Fitting a nanobody to the surface of Cas2

This site on the bacterial CRISPR-associated endoribonuclease Cas2 mixes nonpolar side chains on its strands with charged and polar groups on neighboring loops and a helix. A nanobody that covers it must displace water from both kinds of surface. All structures and binding outcomes here are computed predictions, and none comes from an assay.

Target sequence: MAEKHWHLITYDVRDPKRLRKVARALEGYGTRIQYSVFRCRLDPRAMEKLHWELNKLMEAEDDLLVIPLCPGCAAKVPTHSSGDQSDWGQPPPTFQIL

Starting nanobody: QWQLVESGGGLVQAGGSLRLSCTASGFLGRILLYAWYRQTAGNEREWVAYIVGESFTEYAKSVKGRFTISRDNAKNTVYLQMNSLKPEDTAVYYCATANYRISTGEHRMYWGQGTPVTVSS

Structure prediction before any mutation:
């Protein structure tokens, strides 16, 4: 069973040719919402495949950030079992990377 | 050496406003995300807001409509404009960023030292 979740994927790629290739790879997984920011709905298999593709394209000087956007599911404050009162704040999980 | 330095915290009456700032220096690349977190004694840090890229923003439900995150890339600075402050907003506020270098496999969170905010009733 594979559940799909929304993610933001943002990157800083130093080489222009590599930058275009990274963007093209991400277009297969989601929609560009800003210059170097994509919104992608991914299950674990798709995330692993995307990670493999980006790892082949990106170099040591490049940066990547993957931000899960699941407000109401298992990503809801994985380090808090905070009650329902003020539950929308999610500590580190918004930065938890693969 | 990298640095994130918060400022702008202090004591304010309920209903008042404060503007927090955080200046980044010593990072090798462009900062992809800035975030604000806050922490009360004995609790885990609570996410408040982030800005991704130039203008994609999200807010915790408890602050949405009252707080605004923004950035000035020329100054490597992120701001948190806090309006209509409530006593429950009292916390130490932290500036943060993160990255993942795919080639090295490193996941890193970068935290400022924090700036305390007290909202009196």
């Amino acid at each position: 069973m594979a559940e799909k979740h929304w993610h933001l994927i943002t990157y800083d790629v130093r080489d222009p040719k590599r930058l275009r290739k990274v963007a093209r790879a991400l277009e297969g997984y989601g929609t560009r919402i800003q210059y170097s920011v994509f919104r992608c709905r991914l299950d674990p298999r798709a995330m692993e495949k995307l990670h493999w593709e980006l790892n082949k394209l990106m170099e040591a000087e490049d940066d990547l950030l993957v931000i899960p956007l699941c407000p109401g599911c298992a990503a809801k404050v994985p380090t808090h079992s905070s009650g329902d009162q003020s539950d929308w704040g999610q500590p580190p999980p918004t930065f938890q990377i693969l | 050496q990298w640095q994130l330095v918060e400022s702008g915290g202090g004591l304010v009456q309920a209903g008042g406003s404060l503007r927090l700032s955080c200046t980044a220096s010593g990072f090798l690349g462009r900062i992809l995300l800035y975030a604000w977190y806050r922490q009360t004694a004995g609790n885990e840090r609570e996410w408040v807001a982030y800005i991704v890229g130039e203008s994609f923003t999200e807010y915790a439900k408890s602050v949405k409509g009252r707080f605004t995150i923004s950035r000035d890339n020329a100054k490597n600075t992120v701001y948190l404009q806090m309006n209509s402050l409530k006593p429950e907003d009292t916390a130490v506020y932290y500036c943060a960023t993160a990255n993942y270098r795919i080639s090295t496999g490193e996941h890193r969170m970068y935290w400022g030292q924090g700036t305390p905010v007290t909202v009196s009733s």

Numbering is sequential along each chain, with no antibody scheme. Every edit is made to the nanobody, and each trial is compared with the working design, the best variant so far.

1. What does G29Y do in CDR1, where Gly29 only grazes the target's Asp12, Arg14 and Asp63? The edit is computed to be unfavorable, and the starting nanobody remains the working design. No reliable pose emerges, so one can only infer that the loop lacks room for a ring or needs glycine's backbone freedom.

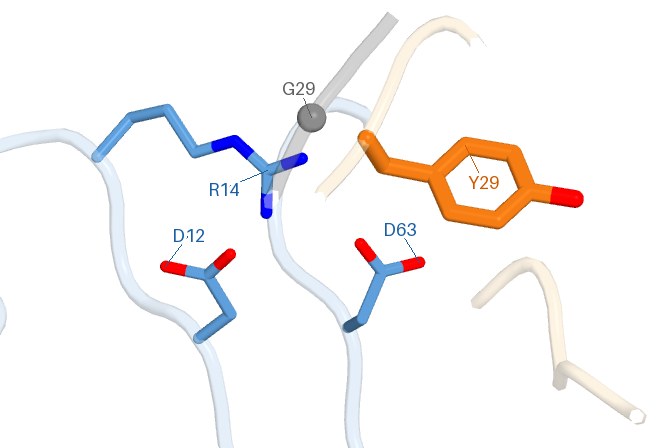
G29Y beside target Asp12, Arg14 and Asp63, with the old residue gray, the new one orange and the target's residues blue. Throughout, dashed lines are the polar contacts of just the one model drawn; only those that persist from model to model count as bonds in the text.

2. How do L28K and N99R fare together, when Leu28 brushes target Arg14 and Asn99, in CDR3, brushes target Asp63, Leu64 and Leu65? The pair is strongly favored by the calculation, and both edits enter the working design. The pose shifts, and Arg99 forms a salt bridge with Asp63, while Lys28 still only skims Arg14. The new charge pair is a plausible cause, but neither edit is tested alone.

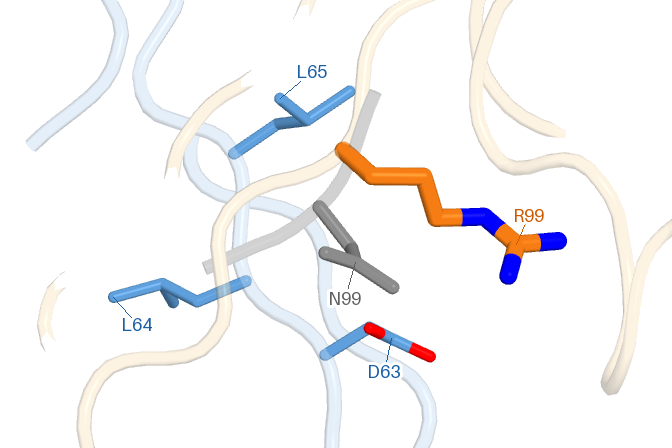
N99R with target Asp63, Leu64 and Leu65.

3. What follows from G29I, which puts a branched side chain where glycine lightly meets target Asp12 and Arg14? It is disfavored by the calculation and set aside. Ile29 makes only glancing contact with target Arg14 and Asp63. As the nanobody moves, its Tyr100 gains packing on target His51, but its Arg30 loses a backbone hydrogen bond to Asp12, and its Tyr50 and Phe56 leave target Ile67 and Leu69, respectively. Bulk here seems to disturb distant contacts.

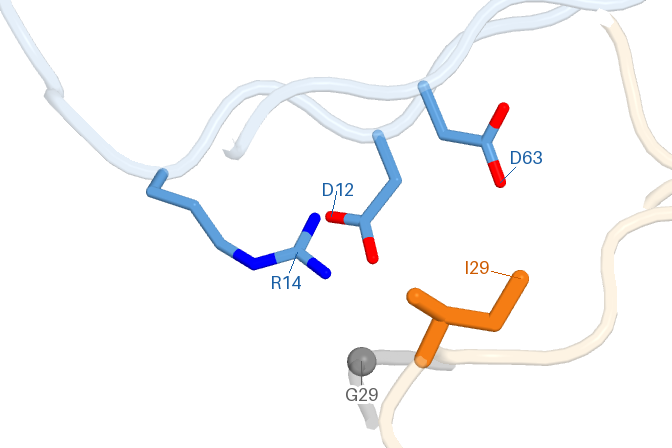
G29I with target Asp12, Arg14 and Asp63.

4. Ser55 in CDR2 hydrogen-bonds through its backbone to target Gln34, so what does S55R change? The edit is computed to be about neutral, and serine stays. In a shifted pose, Arg55 keeps the bond and also rests against Gln34. A main-chain bond probably asks little of the side chain.

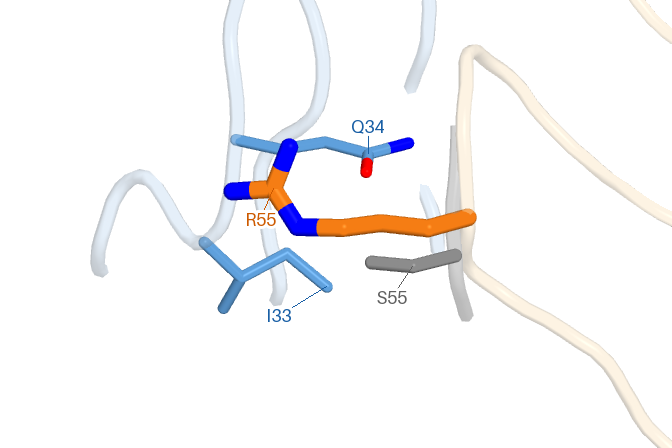
S55R with target Ile33 and Gln34.

5. What is the effect of Y50E, given that Tyr50 in CDR2 lies against target Ile67? It is computed to be strongly unfavorable and is dropped. The variant cannot be placed on the target with confidence. A carboxylate is costly to remove from water, and a nonpolar isoleucine presumably offers nothing in return.

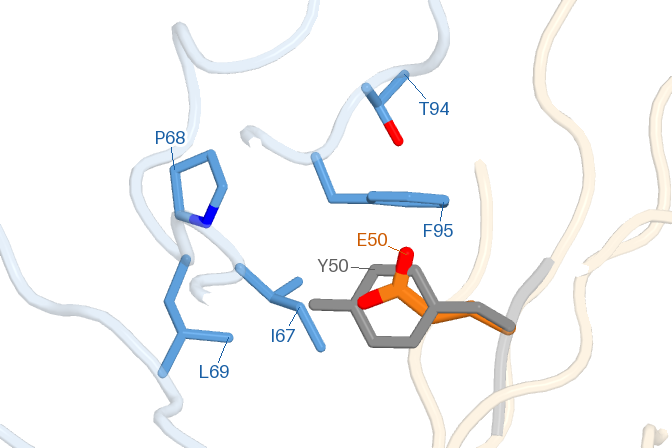
Y50E laid onto the earlier design's pose, with target Ile67, Leu69 and Phe95.

6. How does F56Y fare, adding a hydroxyl to the CDR2 ring that covers target Leu8, Ile33 and Leu69? The calculation finds little difference, so phenylalanine remains. Tyr56 keeps Leu8 and Ile33 but leaves Leu69 as the pose moves. Among other exchanges, target Gln34 gains a hydrogen bond from nanobody Ser55 and loses one from nanobody Val52. Either aromatic ring appears to suit this patch.

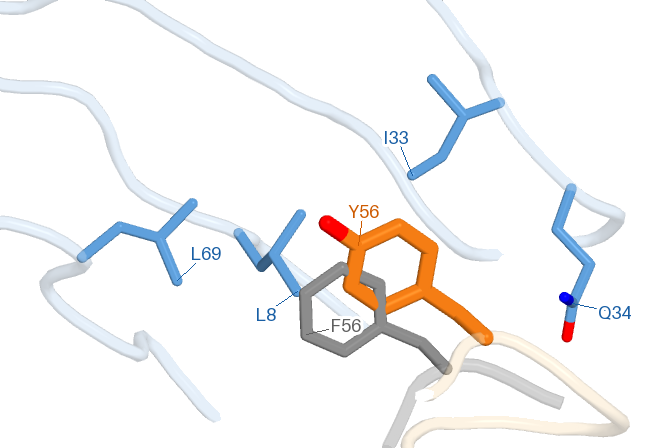
F56Y with target Leu8, Ile33 and Leu69.

7. What happens when L32G removes the CDR1 side chain nestled against target Thr10, Tyr11, Asp63 and Leu65? The edit is heavily disfavored by the calculation, and leucine is retained. No dependable pose is found. Glycine probably leaves a gap over the target's strands and may also loosen the loop.

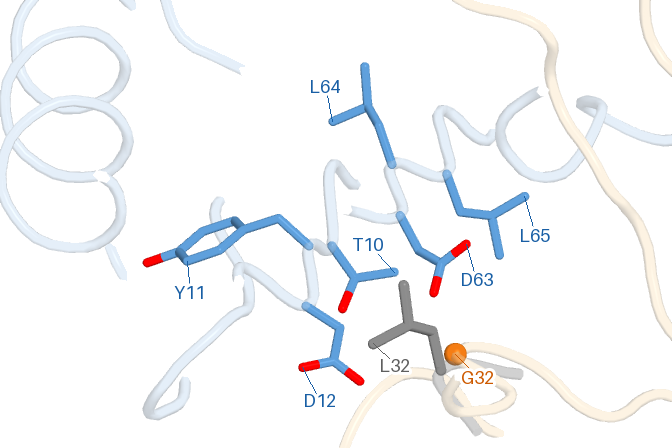
L32G with target Thr10, Tyr11, Asp63 and Leu65.

8. What comes of combining L33D and R108F, where Leu33 contacts target Leu65, Ile67 and Phe95, and Arg108 just reaches target Asp84? The combination is computed to be unfavorable, and neither edit is kept. Asp33 holds only Leu65, Phe108 finds no lasting partner, and a change of pose rearranges hydrogen bonds in CDR1 and CDR2. Placing a charge on nonpolar surface is a likely cost, though the two effects cannot be separated.

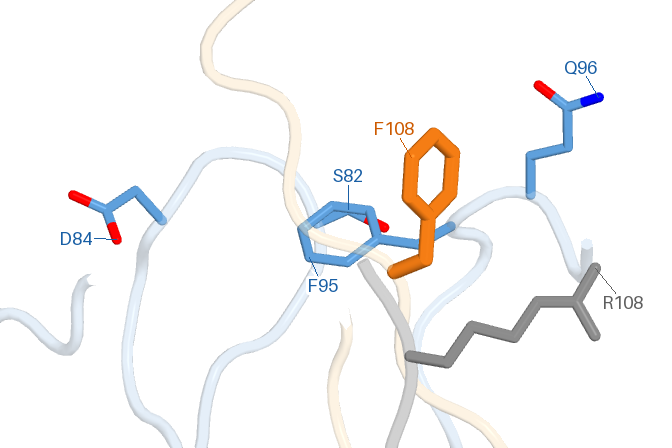
R108F with target Ser82, Asp84, Phe95 and Gln96.

9. What does F56P do in place of the phenylalanine on target Leu8, Ile33 and Leu69? It is strongly disfavored by the calculation and discarded. With no trustworthy pose, the reason is conjecture: proline covers much less surface than either aromatic ring, and its constrained backbone may distort CDR2.

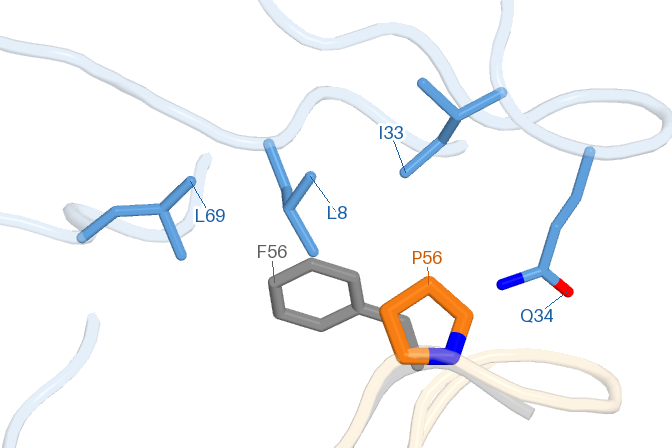
F56P laid onto the earlier design's pose, with target Leu8, Ile33 and Leu69.

10. How do E54I and F56R act together, when Glu54 bonds through its backbone to target Gln34 and Phe56 sits on target Leu8, Ile33 and Leu69? They are computed to be highly unfavorable, and the working design stands. The variant's placement is uncertain. Arginine on a nonpolar patch is a reasonable suspect, consistent with an aromatic preference there, but Ile54 may contribute.

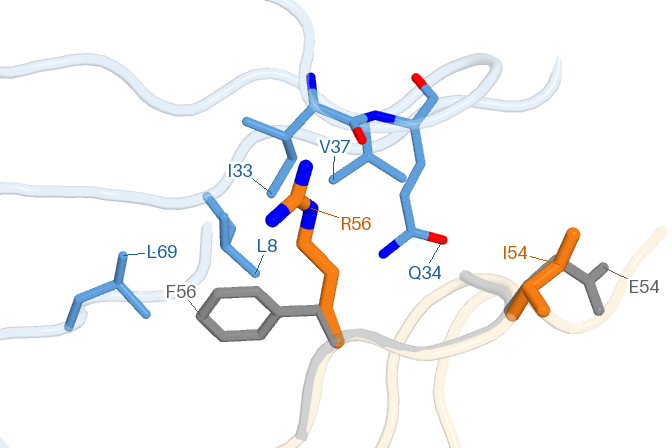
E54I and F56R laid onto the earlier design's pose, with target Leu8, Ile33, Gln34 and Leu69.

11. What if E54D shortens the acidic residue whose backbone bonds to target Gln34? The computed result is essentially unchanged, and glutamate stays. Asp54 preserves the bond despite a shift in pose, which suggests that the acid's reach matters little.

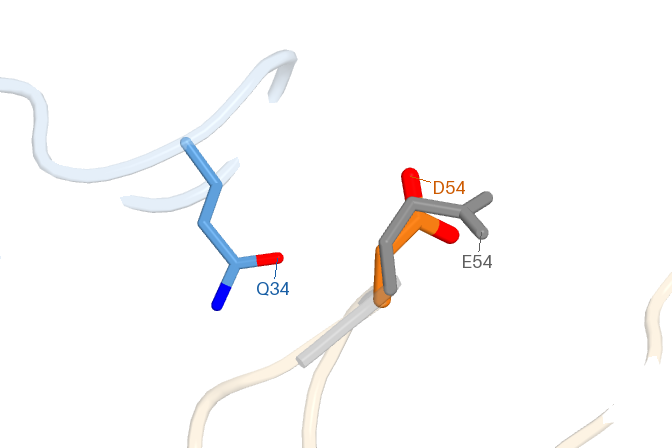
E54D with target Gln34.

12. Tyr100 in CDR3 hydrogen-bonds to target His51, pairs backbones with target Leu64, and lies against that leucine and target Leu98, so how does Y100H compare? It is neither favored nor disfavored by the calculation, and tyrosine remains. His100 still bonds to His51 and contacts Leu64, though the backbone pairing and the Leu98 contact lapse. A smaller polar ring apparently does much the same job.

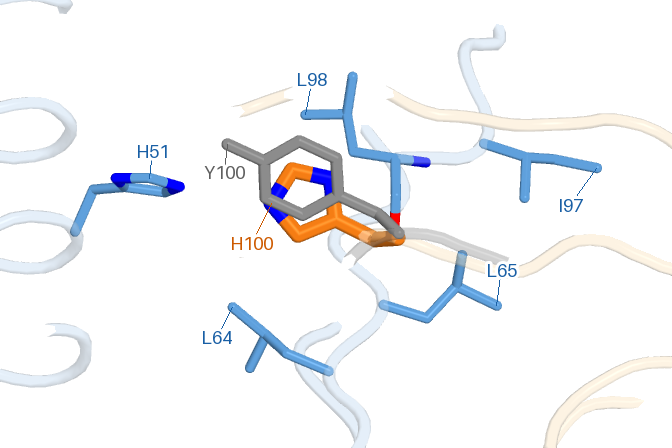
Y100H with target His51, Leu64 and Leu98.

13. What results from I102N, where isoleucine in CDR3 sits among target His51, Leu54, Asn55, Met58 and Leu64? The edit is computed to be unfavorable and is left behind. In an altered pose, Asn102 hydrogen-bonds to Asn55 but gives up the packing. That bond probably cannot repay the loss of buried nonpolar surface between helix and strand.

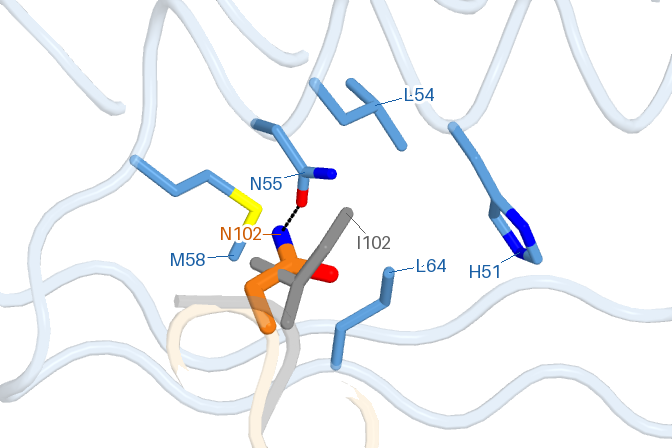
I102N with target His51, Leu54, Asn55, Met58 and Leu64.

14. What does R108G do to CDR3, where Arg108 has only a marginal contact with target Asp84? It is favored by the calculation and joins the working design. Gly108 makes no persistent contact, but the pose shifts and nanobody Thr104 settles against target Ala60. Contacts at the edited position do not explain the gain; glycine may let the loop seat differently.

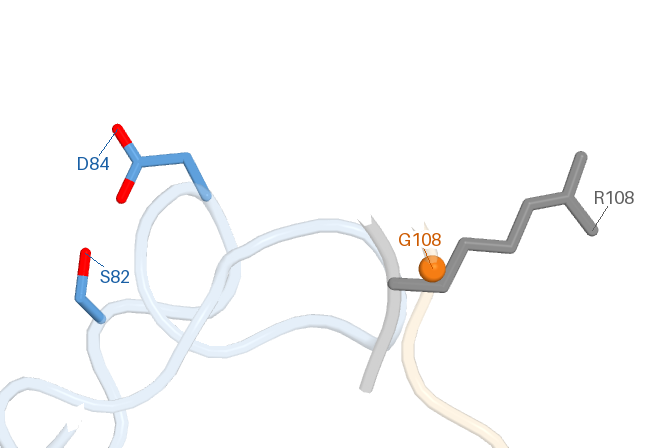
R108G with target Ser82 and Asp84.

15. How do Y50F and M109T fare, with Tyr50 now on target Ile67 and Thr94, and Met109 on target Phe95? The pair is computed to be roughly neutral and is not adopted. In a shifted pose, Phe50 retains Ile67, while Thr109 has no stable partner. Unless the effects cancel, both the hydroxyl and the methionine seem dispensable.

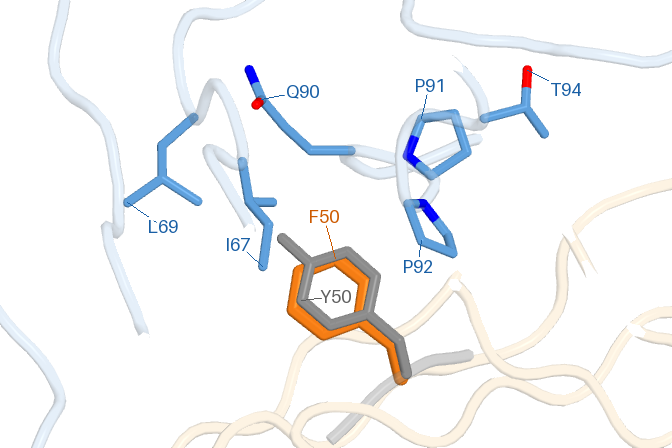
Y50F with target Ile67, Leu69 and Thr94.

16. What follows from S103K, when Ser103 in CDR3 touches target Glu59 and hydrogen-bonds to the target backbone at Glu59 and Ala60? The edit is computed to be favorable and is carried forward. Lys103 lies along Glu59 and Ala60 and bonds to the backbone of target Asn55. Nanobody Ile102 adds a backbone bond to Asn55, and nanobody Arg101 packs against target Asp63. Lysine's reach likely helps, and its charge may suit this acidic loop, although it forms no salt bridge.

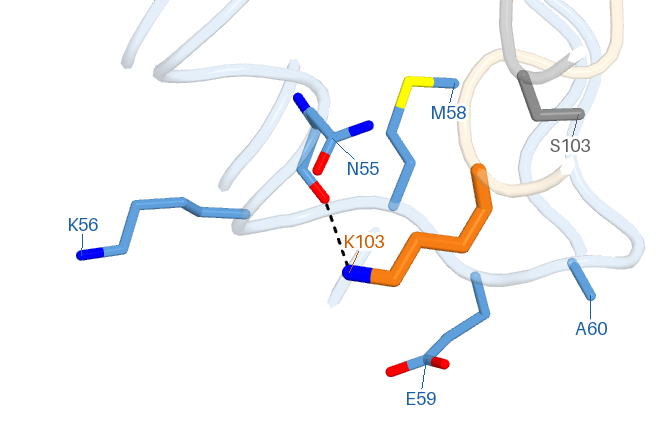
S103K with target Asn55, Glu59 and Ala60.

17. What happens when L32D puts a similarly shaped acid where leucine meets target Thr10, Tyr11, Asp63 and Leu65? It is strongly disfavored by the calculation, so leucine stays. The pose changes, and Asp32 contacts only Thr10, to which it hydrogen-bonds. Lost nonpolar packing would explain both this result and the glycine one, and repulsion from Asp63 may add to the cost.

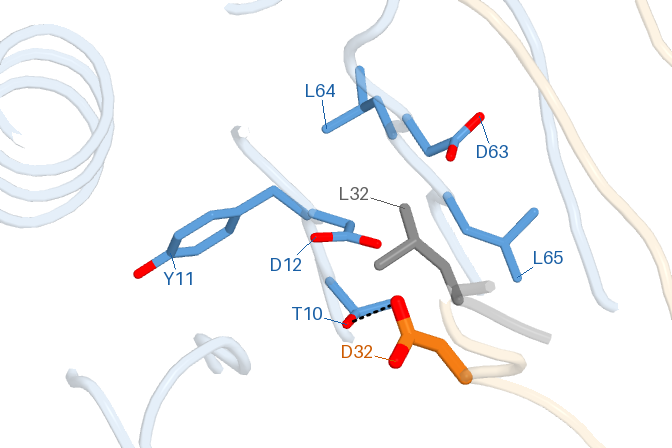
L32D with target Thr10, Tyr11, Asp63 and Leu65.

18. How does G29I fare with Gly108 and Lys103 in the nanobody, while Gly29 still skims target Asp12 and Arg14? It is again computed to be unfavorable and is not kept. Ile29 has no consistent contact. The displaced nanobody gains some packing, but its Arg30 loses the backbone bond to Asp12 and nears the like charge of Arg14, and its Tyr50 and Phe56 again leave target Ile67 and Leu69. The repeated losses suggest that glycine helps position the loop.

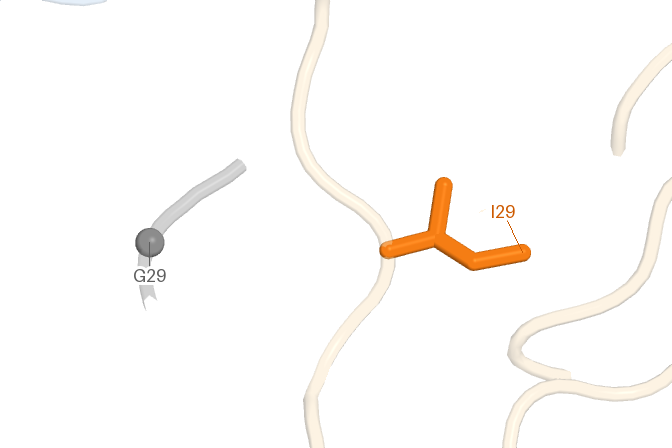
G29I with the old nanobody laid onto the new pose and no target residue near enough to draw.

The best design of the series carries L28K, N99R, S103K and R108G. It is strongly favored over the start by the calculation, and its interface is predicted with confidence.

Final nanobody: QWQLVESGGGLVQAGGSLRLSCTASGFKGRILLYAWYRQTAGNEREWVAYIVGESFTEYAKSVKGRFTISRDNAKNTVYLQMNSLKPEDTAVYYCATARYRIKTGEHGMYWGQGTPVTVSS

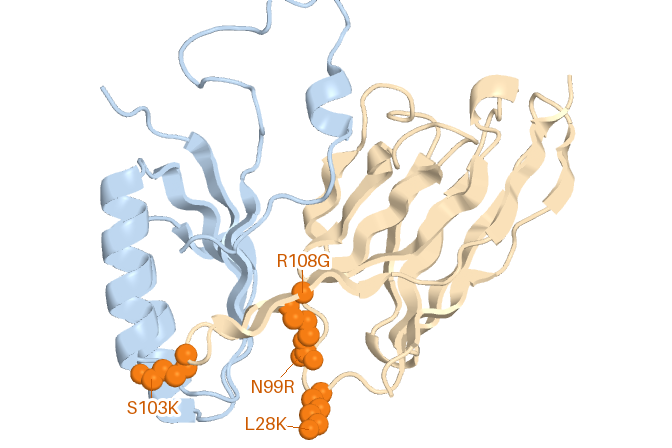
The final complex, with Cas2 pale blue, the nanobody pale orange and side chains that differ from the start as orange spheres.

Against this target, the predictions favor nonpolar side chains over the strands and beside the helix. The nanobody's Leu32 covers target Thr10, Tyr11 and Leu65, and its Ile102 fits against target Leu54, Met58 and Leu64. Its Leu33 and Val52 meet target Ile67, though neither is tested alone. Aromatic rings suit nanobody position 50, on Ile67, and position 56, on target Leu8 and Ile33; tyrosine and phenylalanine both appear acceptable.

Around this core, the predictions favor hydrogen bonds and positive charge toward the target's acids. Nanobody Arg30 pairs with target Asp12, nanobody Arg101 pairs with target Asp63, and nanobody Lys103 lies along target Glu59. Nanobody Lys28 and Arg99 are supported only as a pair, and the Arg99 salt bridge is not among the final contacts. A polar ring at position 100 serves target His51, while positions 54 and 55 hold target Gln34 through their backbones and allow some variation.

Glycine is preferred at nanobody positions 29 and 108, despite making little or no contact. The predictions argue against bulk at 29, glycine at 32, acids at 32, 50 and probably 33, loss of the aromatic ring at 56, and a small polar side chain at 102.